Editing an 80-residue binder for an integrase zinc-binding domain

The target is the integrase zinc-binding domain-containing protein from Coprinopsis marcescibilis, and the sequence shown may be one domain of it.

Target sequence: MISLENEDSPQGISVPEIIQGQYNKCRFFRTVVHNPHQYKNFDLENDLLYMKLEDGRRVLAIPECKFNGRNIREIIIGEAHSLLAHLGTRKTLDYLTDHVWWKKIGQ

Starting binder, the first parent sequence: LKKKLKKAMKRFRKKNSALFFILNFTSDESSKRLIKLLKKGPNSEATKEFIELLELFLEYRKENGTSKTFNEIYKELMNQ

In silico complex, binder last:
Amino acid sequence: MISLENEDSPQGISVPEIIQGQYNKCRFFRTVVHNPHQYKNFDLENDLLYMKLEDGRRVLAIPECKFNGRNIREIIIGEAHSLLAHLGTRKTLDYLTDHVWWKKIGQ
Amino acid sequence: LKKKLKKAMKRFRKKNSALFFILNFTSDESSKRLIKLLKKGPNSEATKEFIELLELFLEYRKENGTSKTFNEIYKELMNQ
């Protein structure tokens, strides 16, 4: 019996497409999405949630969700570590927090 | 330049699909700063590919006078 397997396709990890429907499944982000006027430091644009930083920048909020059994937050951290770990943990975290946000974002 | 950038973007997205979105918000100044930091460290193959991508991206935007994001440019190149 021979099975054909098409399981090695990392091209499908488009973070915006994966997370657009997932905010409602996370208790905190569900509250933010349903009450945007009460959470003025967040903006919802095209079904993506952004957090406004005090310096005027915006970062993409990443809900806890999975793609092919893998946690999206862990995938983001792992890719950043692969590219930036030689710069040290602090600089890797600084890079991540310039672009994304979630509670307890840290390593 | 266009073909090199397209190839580099496809390779990067295949290996780093989650981070690919993050580059969508990188300014030219922050990208130049990141390139300088990456060049100070060890030159792993992943790091060299990332530097090449950022340099091609910045060069493309300079030559084409565009303010389009990284992912917008990717979509245009894939549709050509």

Every structure and every binding effect described here is a computer prediction; none has been measured.

The first variant makes two edits in the binder's helix 1, F12→M and R13→D. Together they are predicted to weaken binding by a large margin, so the parent sequence stays as it is. In the parent, F12 rests against the target's L83, while R13 only grazes the target's S14. With both edits in place, the model no longer settles on a reliable placement for the binder, so there are no new contacts to interpret. R13→D does reverse a charge, which may matter, but the pair cannot show which edit does the harm.

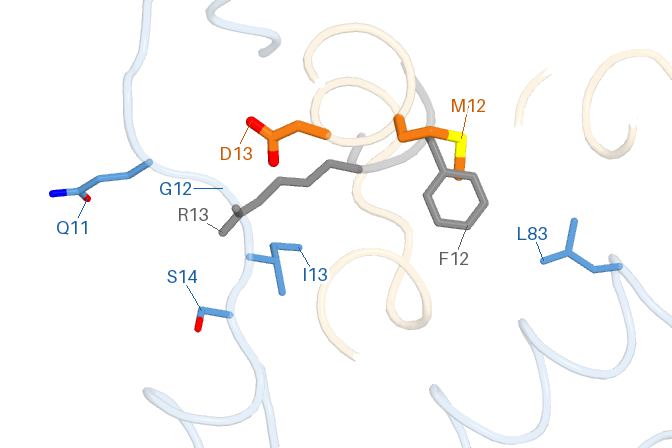
Binder edits F12→M and R13→D near target residues Q11, G12, I13, S14 and L83, with the old side chains in gray, the new ones in orange and the target in blue. Only one of the repeated predictions is pictured each time, with dashes for its possible hydrogen bonds; only those that persist from model to model count as bonds in the text.

The next variant carries a single edit in helix 3, L37→F. Predicted affinity is about unchanged, and the edit is not carried forward. L37 sits against the target's L87, and F37 does the same. Elsewhere, the binder's I22 gains a contact with the target's I76. Both side chains at 37 are nonpolar, which probably explains why one can stand in for the other here.

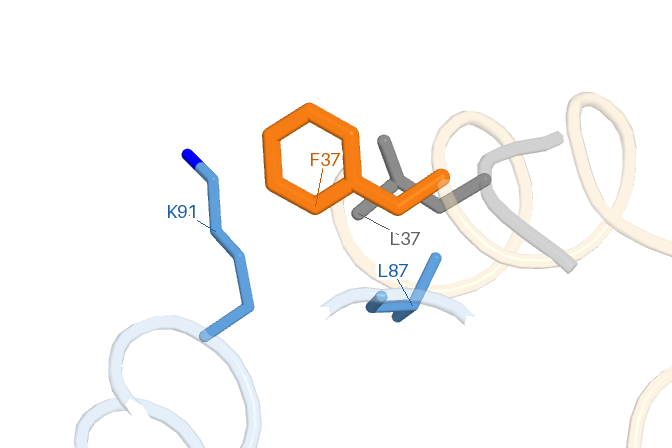
Binder edit L37→F beside target residues L87 and K91.

Another variant pairs L38→I in helix 3 with T47→Q at helix 4. The two are expected to make little difference, and the parent sequence is kept. L38 has only light contact with the target's L83, L84, H86 and L87; I38 sits more firmly on L84, and its backbone hydrogen-bonds to H86. T47 leans on H86, whereas the longer Q47 hydrogen-bonds to H86 and to the backbone of L83, and also touches the L83 side chain. These look like gains, yet the prediction barely moves, and the contacts do not say why.

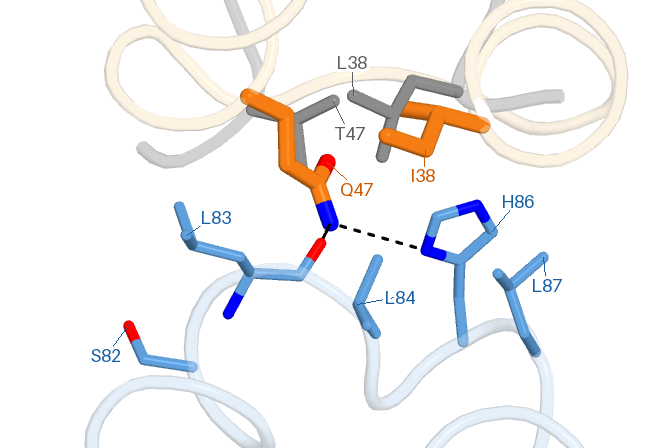
Binder edits L38→I and T47→Q near target residues S82, L83, L84, H86 and L87.

Now consider L34→E, alone in helix 3. It leaves predicted affinity roughly where it was, so L34 remains. Both the leucine and the glutamate lie against the target's Y95. The glutamate adds a hydrogen bond to the target's H99, but it also brings a negative charge close to the target's D98. A plausible reading is that the new bond and the charge repulsion roughly cancel.

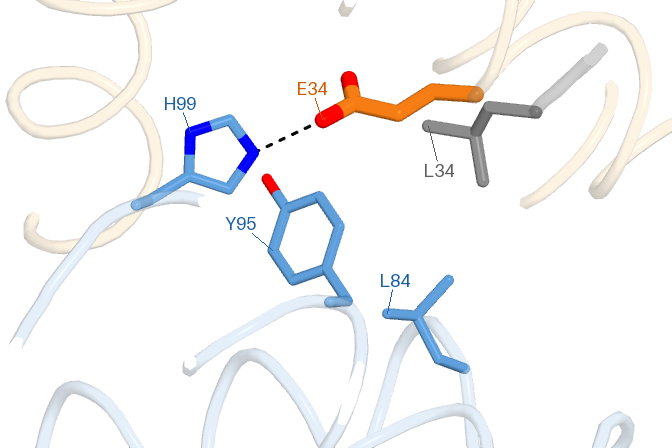
Binder edit L34→E near target residues L84, Y95 and H99.

In helix 2, the edit A18→F replaces a very small side chain with a large aromatic one. It is predicted to strengthen binding, and F18 is carried forward in the parent sequence. A18 touches only the target's I76. F18 reaches V15, I18, F67, I72, I75 and I76, while the backbone at 18 keeps its hydrogen bond to E79. The binder's R13 also gains a hydrogen bond to the backbone of the target's I13. Because this is a single edit, the effect belongs to it, probably because the larger nonpolar side chain covers much more of a greasy part of the target.

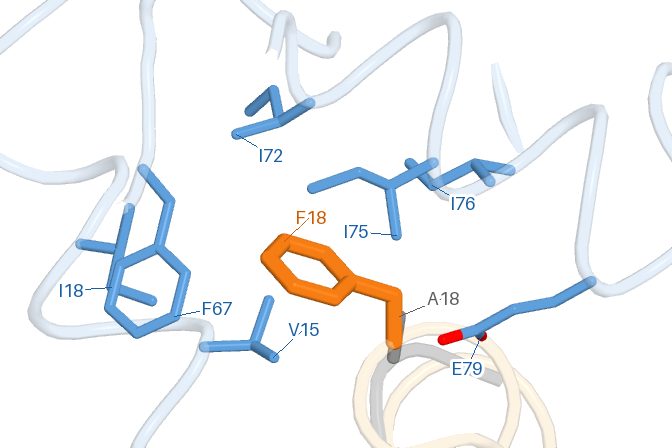
Binder edit A18→F among target residues V15, I18, F67, I72, I75, I76 and E79.

The following variant combines R13→Y in helix 1 with L37→I in helix 3. It is predicted to bind more weakly than the parent sequence, so neither edit is kept. R13 had hydrogen-bonded to the backbone of the target's I13; Y13 finds no lasting partner. I37 still rests on the target's L87, as L37 did. Away from the edits, T47 loses a hydrogen bond to the backbone of L83, while I22 and P42 pick up contacts with I76 and H86. The loss of arginine's charged, hydrogen-bonding group may contribute, though the pair does not isolate it.

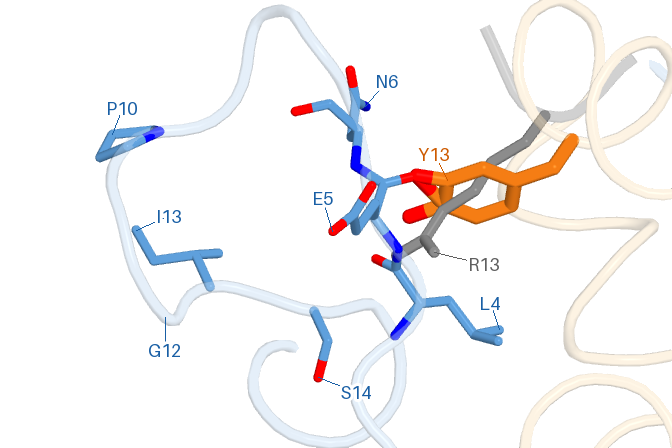
Binder edit R13→Y near target residues L4, E5, N6, P10, G12, I13 and S14.

Position 18 returns with F18→I, joined by G41→E in a loop. Predicted affinity falls, and the parent sequence keeps F18 and G41. I18 still touches the target's F67, I72, I75 and I76, but it gives up V15 and I18 of the target, as well as the backbone hydrogen bond to E79. E41, meanwhile, gains contact with H86, which G41 hardly met. The smaller side chain at 18 probably fills the greasy site less well, although G41→E could share the blame.

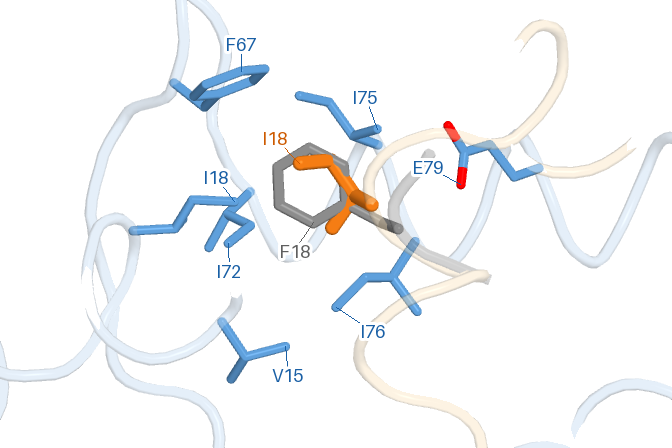
Binder edit F18→I among target residues V15, I18, F67, I72, I75, I76 and E79.

A variant with F21→I in helix 2 and L38→W in helix 3 comes next. The pair is predicted to weaken binding greatly, and both edits are dropped. In the parent, F21 lies on the target's V15, P16 and L60, while L38 rests on L84 and L87 and its backbone hydrogen-bonds to H86. With the edits, the model cannot place the binder dependably, and both sets of contacts disappear. Tryptophan is far bulkier than leucine and may crowd its surroundings, but the edit at 21 could be just as responsible.

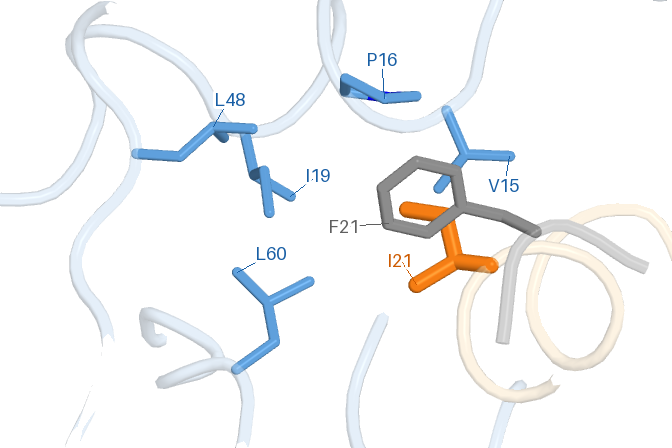
Binder edit F21→I near target residues V15, P16, I19, L48 and L60.

K10→I in helix 1 and S17→P at the start of helix 2 are tried together. The pair is expected to help, and both edits join the parent sequence. Neither K10 nor I10 has a steady contact with the target. At 17, the serine's backbone hydrogen bond to E79 is lost, but P17 rests against the target's I13. The binder's L19 also loses its contact with L83. Proline's nonpolar ring suits a neighbor like isoleucine, which may account for part of the gain, though K10→I is not ruled out.

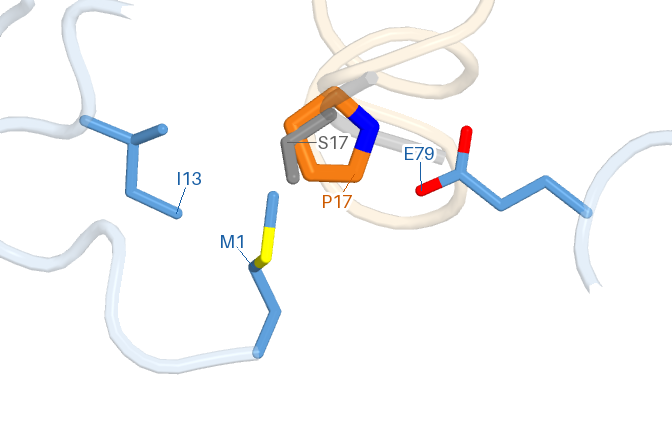
Binder edit S17→P near target residues M1, I13 and E79.

Two further edits, F25→Y in helix 2 and L34→T in helix 3, form the next variant. It is predicted to bind more tightly, and Y25 and T34 are carried forward. F25 touches the target's Y50; Y25 keeps that contact and adds L48 and L60. T34 stays against Y95, as L34 did. There are costs nearby: the binder's T26 trades a hydrogen bond with H99 for simple contact, I22 leaves H99, L38 leaves L87, and R33 comes close to the target's R57, which has the same charge. Tyrosine keeps the aromatic ring while adding a polar group, which may suit this mixed patch, but the gain belongs to the pair.

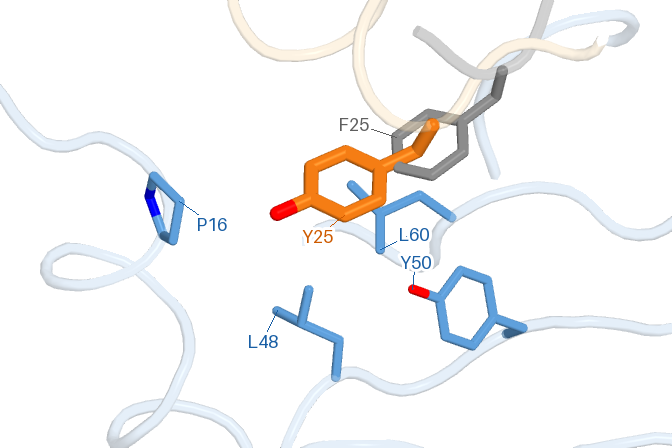
Binder edit F25→Y near target residues P16, L48, Y50 and L60.

Three edits then arrive at once: N16→F in the loop before helix 2, F21→N in helix 2, and F50→H in helix 4. Predicted affinity rises, and all three enter the parent sequence. N16 only brushes the target's E79 and L83, whereas F16 sits firmly on E79, S82 and L83. F21 had lain on V15, P16, I19 and L60; N21 instead hydrogen-bonds to the backbone of I13 and V15 and touches S14 and V15. H50 keeps F50's contacts with L83 and Y95 and adds a hydrogen bond to Y95. In exchange, F12 loses L83 and L37 loses L87. The new polar bonds at 21 and 50 and the added nonpolar surface at 16 are all plausible contributors, and no single one can claim the credit.

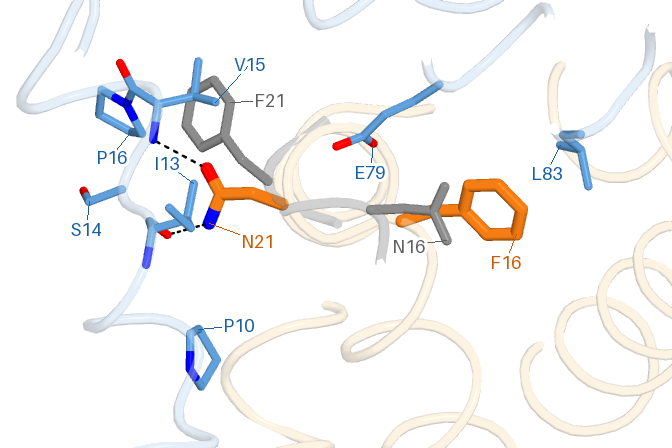
Binder edits N16→F and F21→N near target residues P10, I13, S14, V15, P16, E79 and L83.

L23→M, a lone edit in helix 2, is next. It is predicted to change binding very little, and L23 stays. The leucine just grazes the target's H99, and the methionine has no steady contact at all. Two contacts elsewhere also go: the hydrogen bond from P42's backbone to H86, and H50's packing against Y95. The similar size and greasiness of the two side chains fit the flat result at a position that meets the target so lightly.

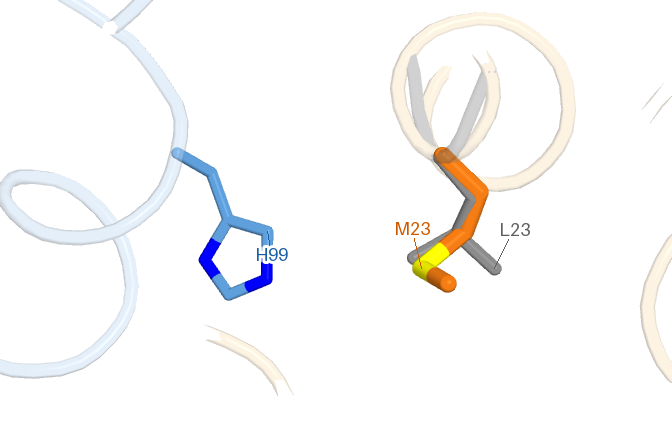
Binder edit L23→M near target residue H99.

Helix 2 changes twice more in a variant with F20→I and N21→Q, along with Y74→R in helix 5. The set is predicted to weaken binding, and the parent sequence is unchanged. Position 20 has no steady target contact before or after, and position 74 merely skims the target's D8 either way. Q21 keeps the hydrogen bonds to the backbone of I13 and V15, though it touches I13 rather than S14. F18 also loses E79. Glutamine is longer than asparagine and may fit less neatly, but the contacts do not settle which edit matters.

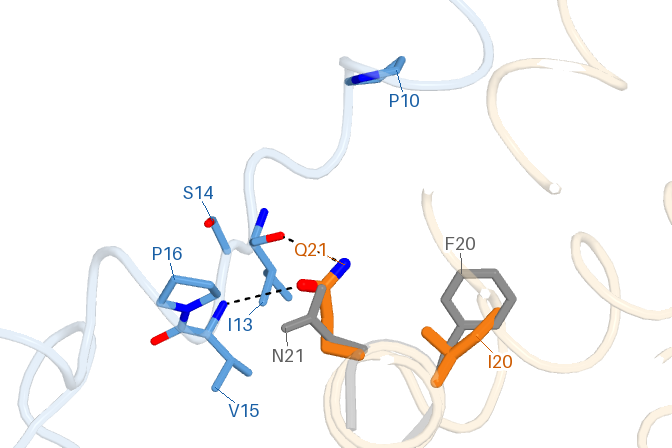
Binder edits F20→I and N21→Q near target residues P10, I13, S14, V15 and P16.

The loop position 16 is revisited with F16→M, together with L23→A in helix 2. Binding is predicted to become far weaker, so F16 and L23 remain. M16 still meets the target's S82 and L83 but loses E79, and A23 grazes H99 much as L23 did. The whole binder also shifts on the target, and Y25 loses P16, L48 and Y50. Methionine lacks phenylalanine's aromatic ring, and alanine is much smaller than leucine; either change might unsettle the fit.

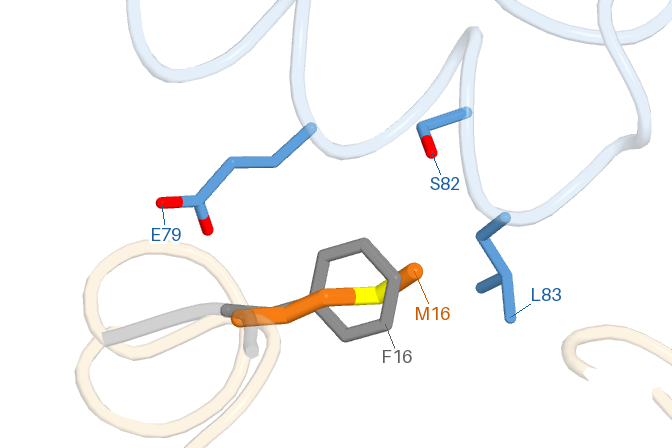
Binder edit F16→M near target residues E79, S82 and L83.

Next, L19→Q stands alone in helix 2. It is predicted to hurt binding badly, and the parent sequence keeps L19. The direct contacts give little warning: Q19 retains the backbone hydrogen bond to E79, still touches E79 and Y95, and even gains a hydrogen bond to Y95. Farther away, S30 leaves D98 and P42 leaves L87. The contacts do not really explain so large a drop; placing a polar side chain where a greasy one sat may be part of it.

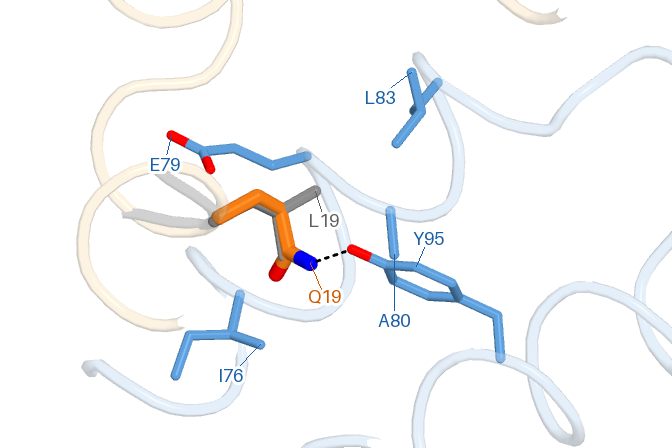
Binder edit L19→Q near target residues I76, E79, A80, L83 and Y95.

Two positions facing neighboring parts of the target change in the variant with Y25→R in helix 2 and R33→L in helix 3. It is predicted to bind much more weakly, and both edits are rejected. Y25 spans P16, L48, Y50 and L60, while R25 holds only Y50, which it also hydrogen-bonds. R33 forms a salt bridge with the target's D98 despite lying near the like-charged R57; L33 barely meets either. Losing that opposite-charge pairing is a likely cost, as is the lost contact at 25, but their shares cannot be separated.

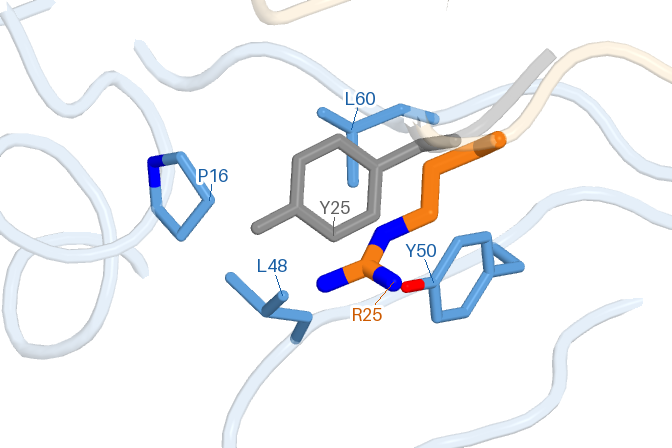
Binder edit Y25→R near target residues P16, L48, Y50 and L60.

In helix 4, A46→L is tested by itself. Predicted affinity falls, and A46 is retained. The alanine hardly meets the target's L83, while the leucine sits squarely on it. Yet F18 loses I18 and I76 of the target, and I22 loses I76. The larger side chain may disturb better-placed neighbors, so its own added contact does not pay off.

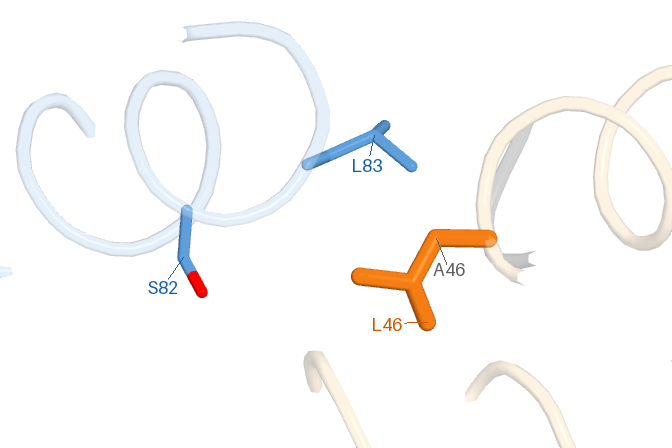
Binder edit A46→L near target residues S82 and L83.

F18→M and I22→Q, both in helix 2, make up another variant. Together they are expected to hurt binding severely, and neither is carried forward. M18 keeps I75, E79 and the backbone hydrogen bond to E79, but loses I13, I18, F67, I72 and I76. Q22 gains a hydrogen bond to the backbone of H99 and still touches V100, but gives up I76. Methionine's slimmer side chain and glutamine's polarity both seem poorly matched to this greasy region, though the pair does not divide the loss between them.

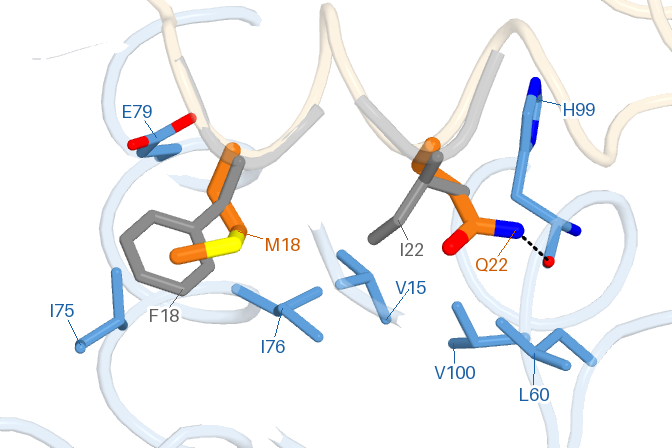
Binder edits F18→M and I22→Q near target residues V15, L60, I75, I76, E79, H99 and V100.

That completes the series. The overall best by prediction is the parent sequence carrying K10→I, N16→F, S17→P, A18→F, F21→N, F25→Y, L34→T and F50→H, and it is predicted to bind far more tightly than the starting binder.

Final binder sequence: LKKKLKKAMIRFRKKFPFLFNILNYTSDESSKRTIKLLKKGPNSEATKEHIELLELFLEYRKENGTSKTFNEIYKELMNQ

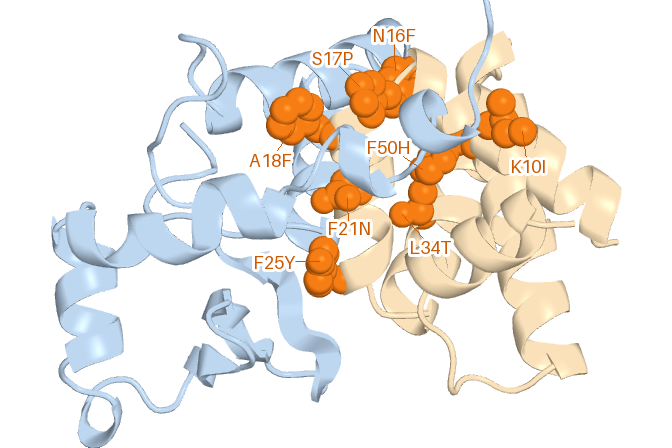
The whole final complex, with the target in pale blue, the binder in pale orange and the side chains that differ from the start as orange spheres.

What does this target want from a binder? The predictions favor a greasy center built from helix 2 and the loop before it. Position 18 is the clearest case: phenylalanine beats alanine on its own, reaching I72, I75, I76 and F67, and variants with isoleucine or methionine there do worse, though each came with a second edit. Position 19 favors leucine over glutamine, shown by a single edit even though the contacts do not explain it. Nonpolar side chains also seem to suit 16, where phenylalanine covers E79, S82 and L83, and 22, where isoleucine meets I76 and V100, but those lessons rest on combined edits.

Around this center, the predictions favor selected polar groups. Asparagine at 21 bonds to the backbone of I13 and V15, tyrosine at 25 covers P16, L48, Y50 and L60, and histidine at 50 bonds to Y95. Arginine at 33 pairs with D98, and arginine at 13 bonds to the backbone of D8 and S9 in the final model. All of these were tested only alongside other edits, so they are reasonable choices rather than proven rules.

Some positions are forgiving: 37 accepts phenylalanine, 23 accepts methionine, and 34 accepts glutamate, each with little predicted change. The predictions advise against shrinking the side chain at 18, making 19 polar, or enlarging 46. They also urge caution about removing the arginines at 13 and 33 or putting tryptophan at 38. Finally, an added contact is not always a gain: leucine at 46 and glutamine at 19 each win one, and both are predicted to weaken binding.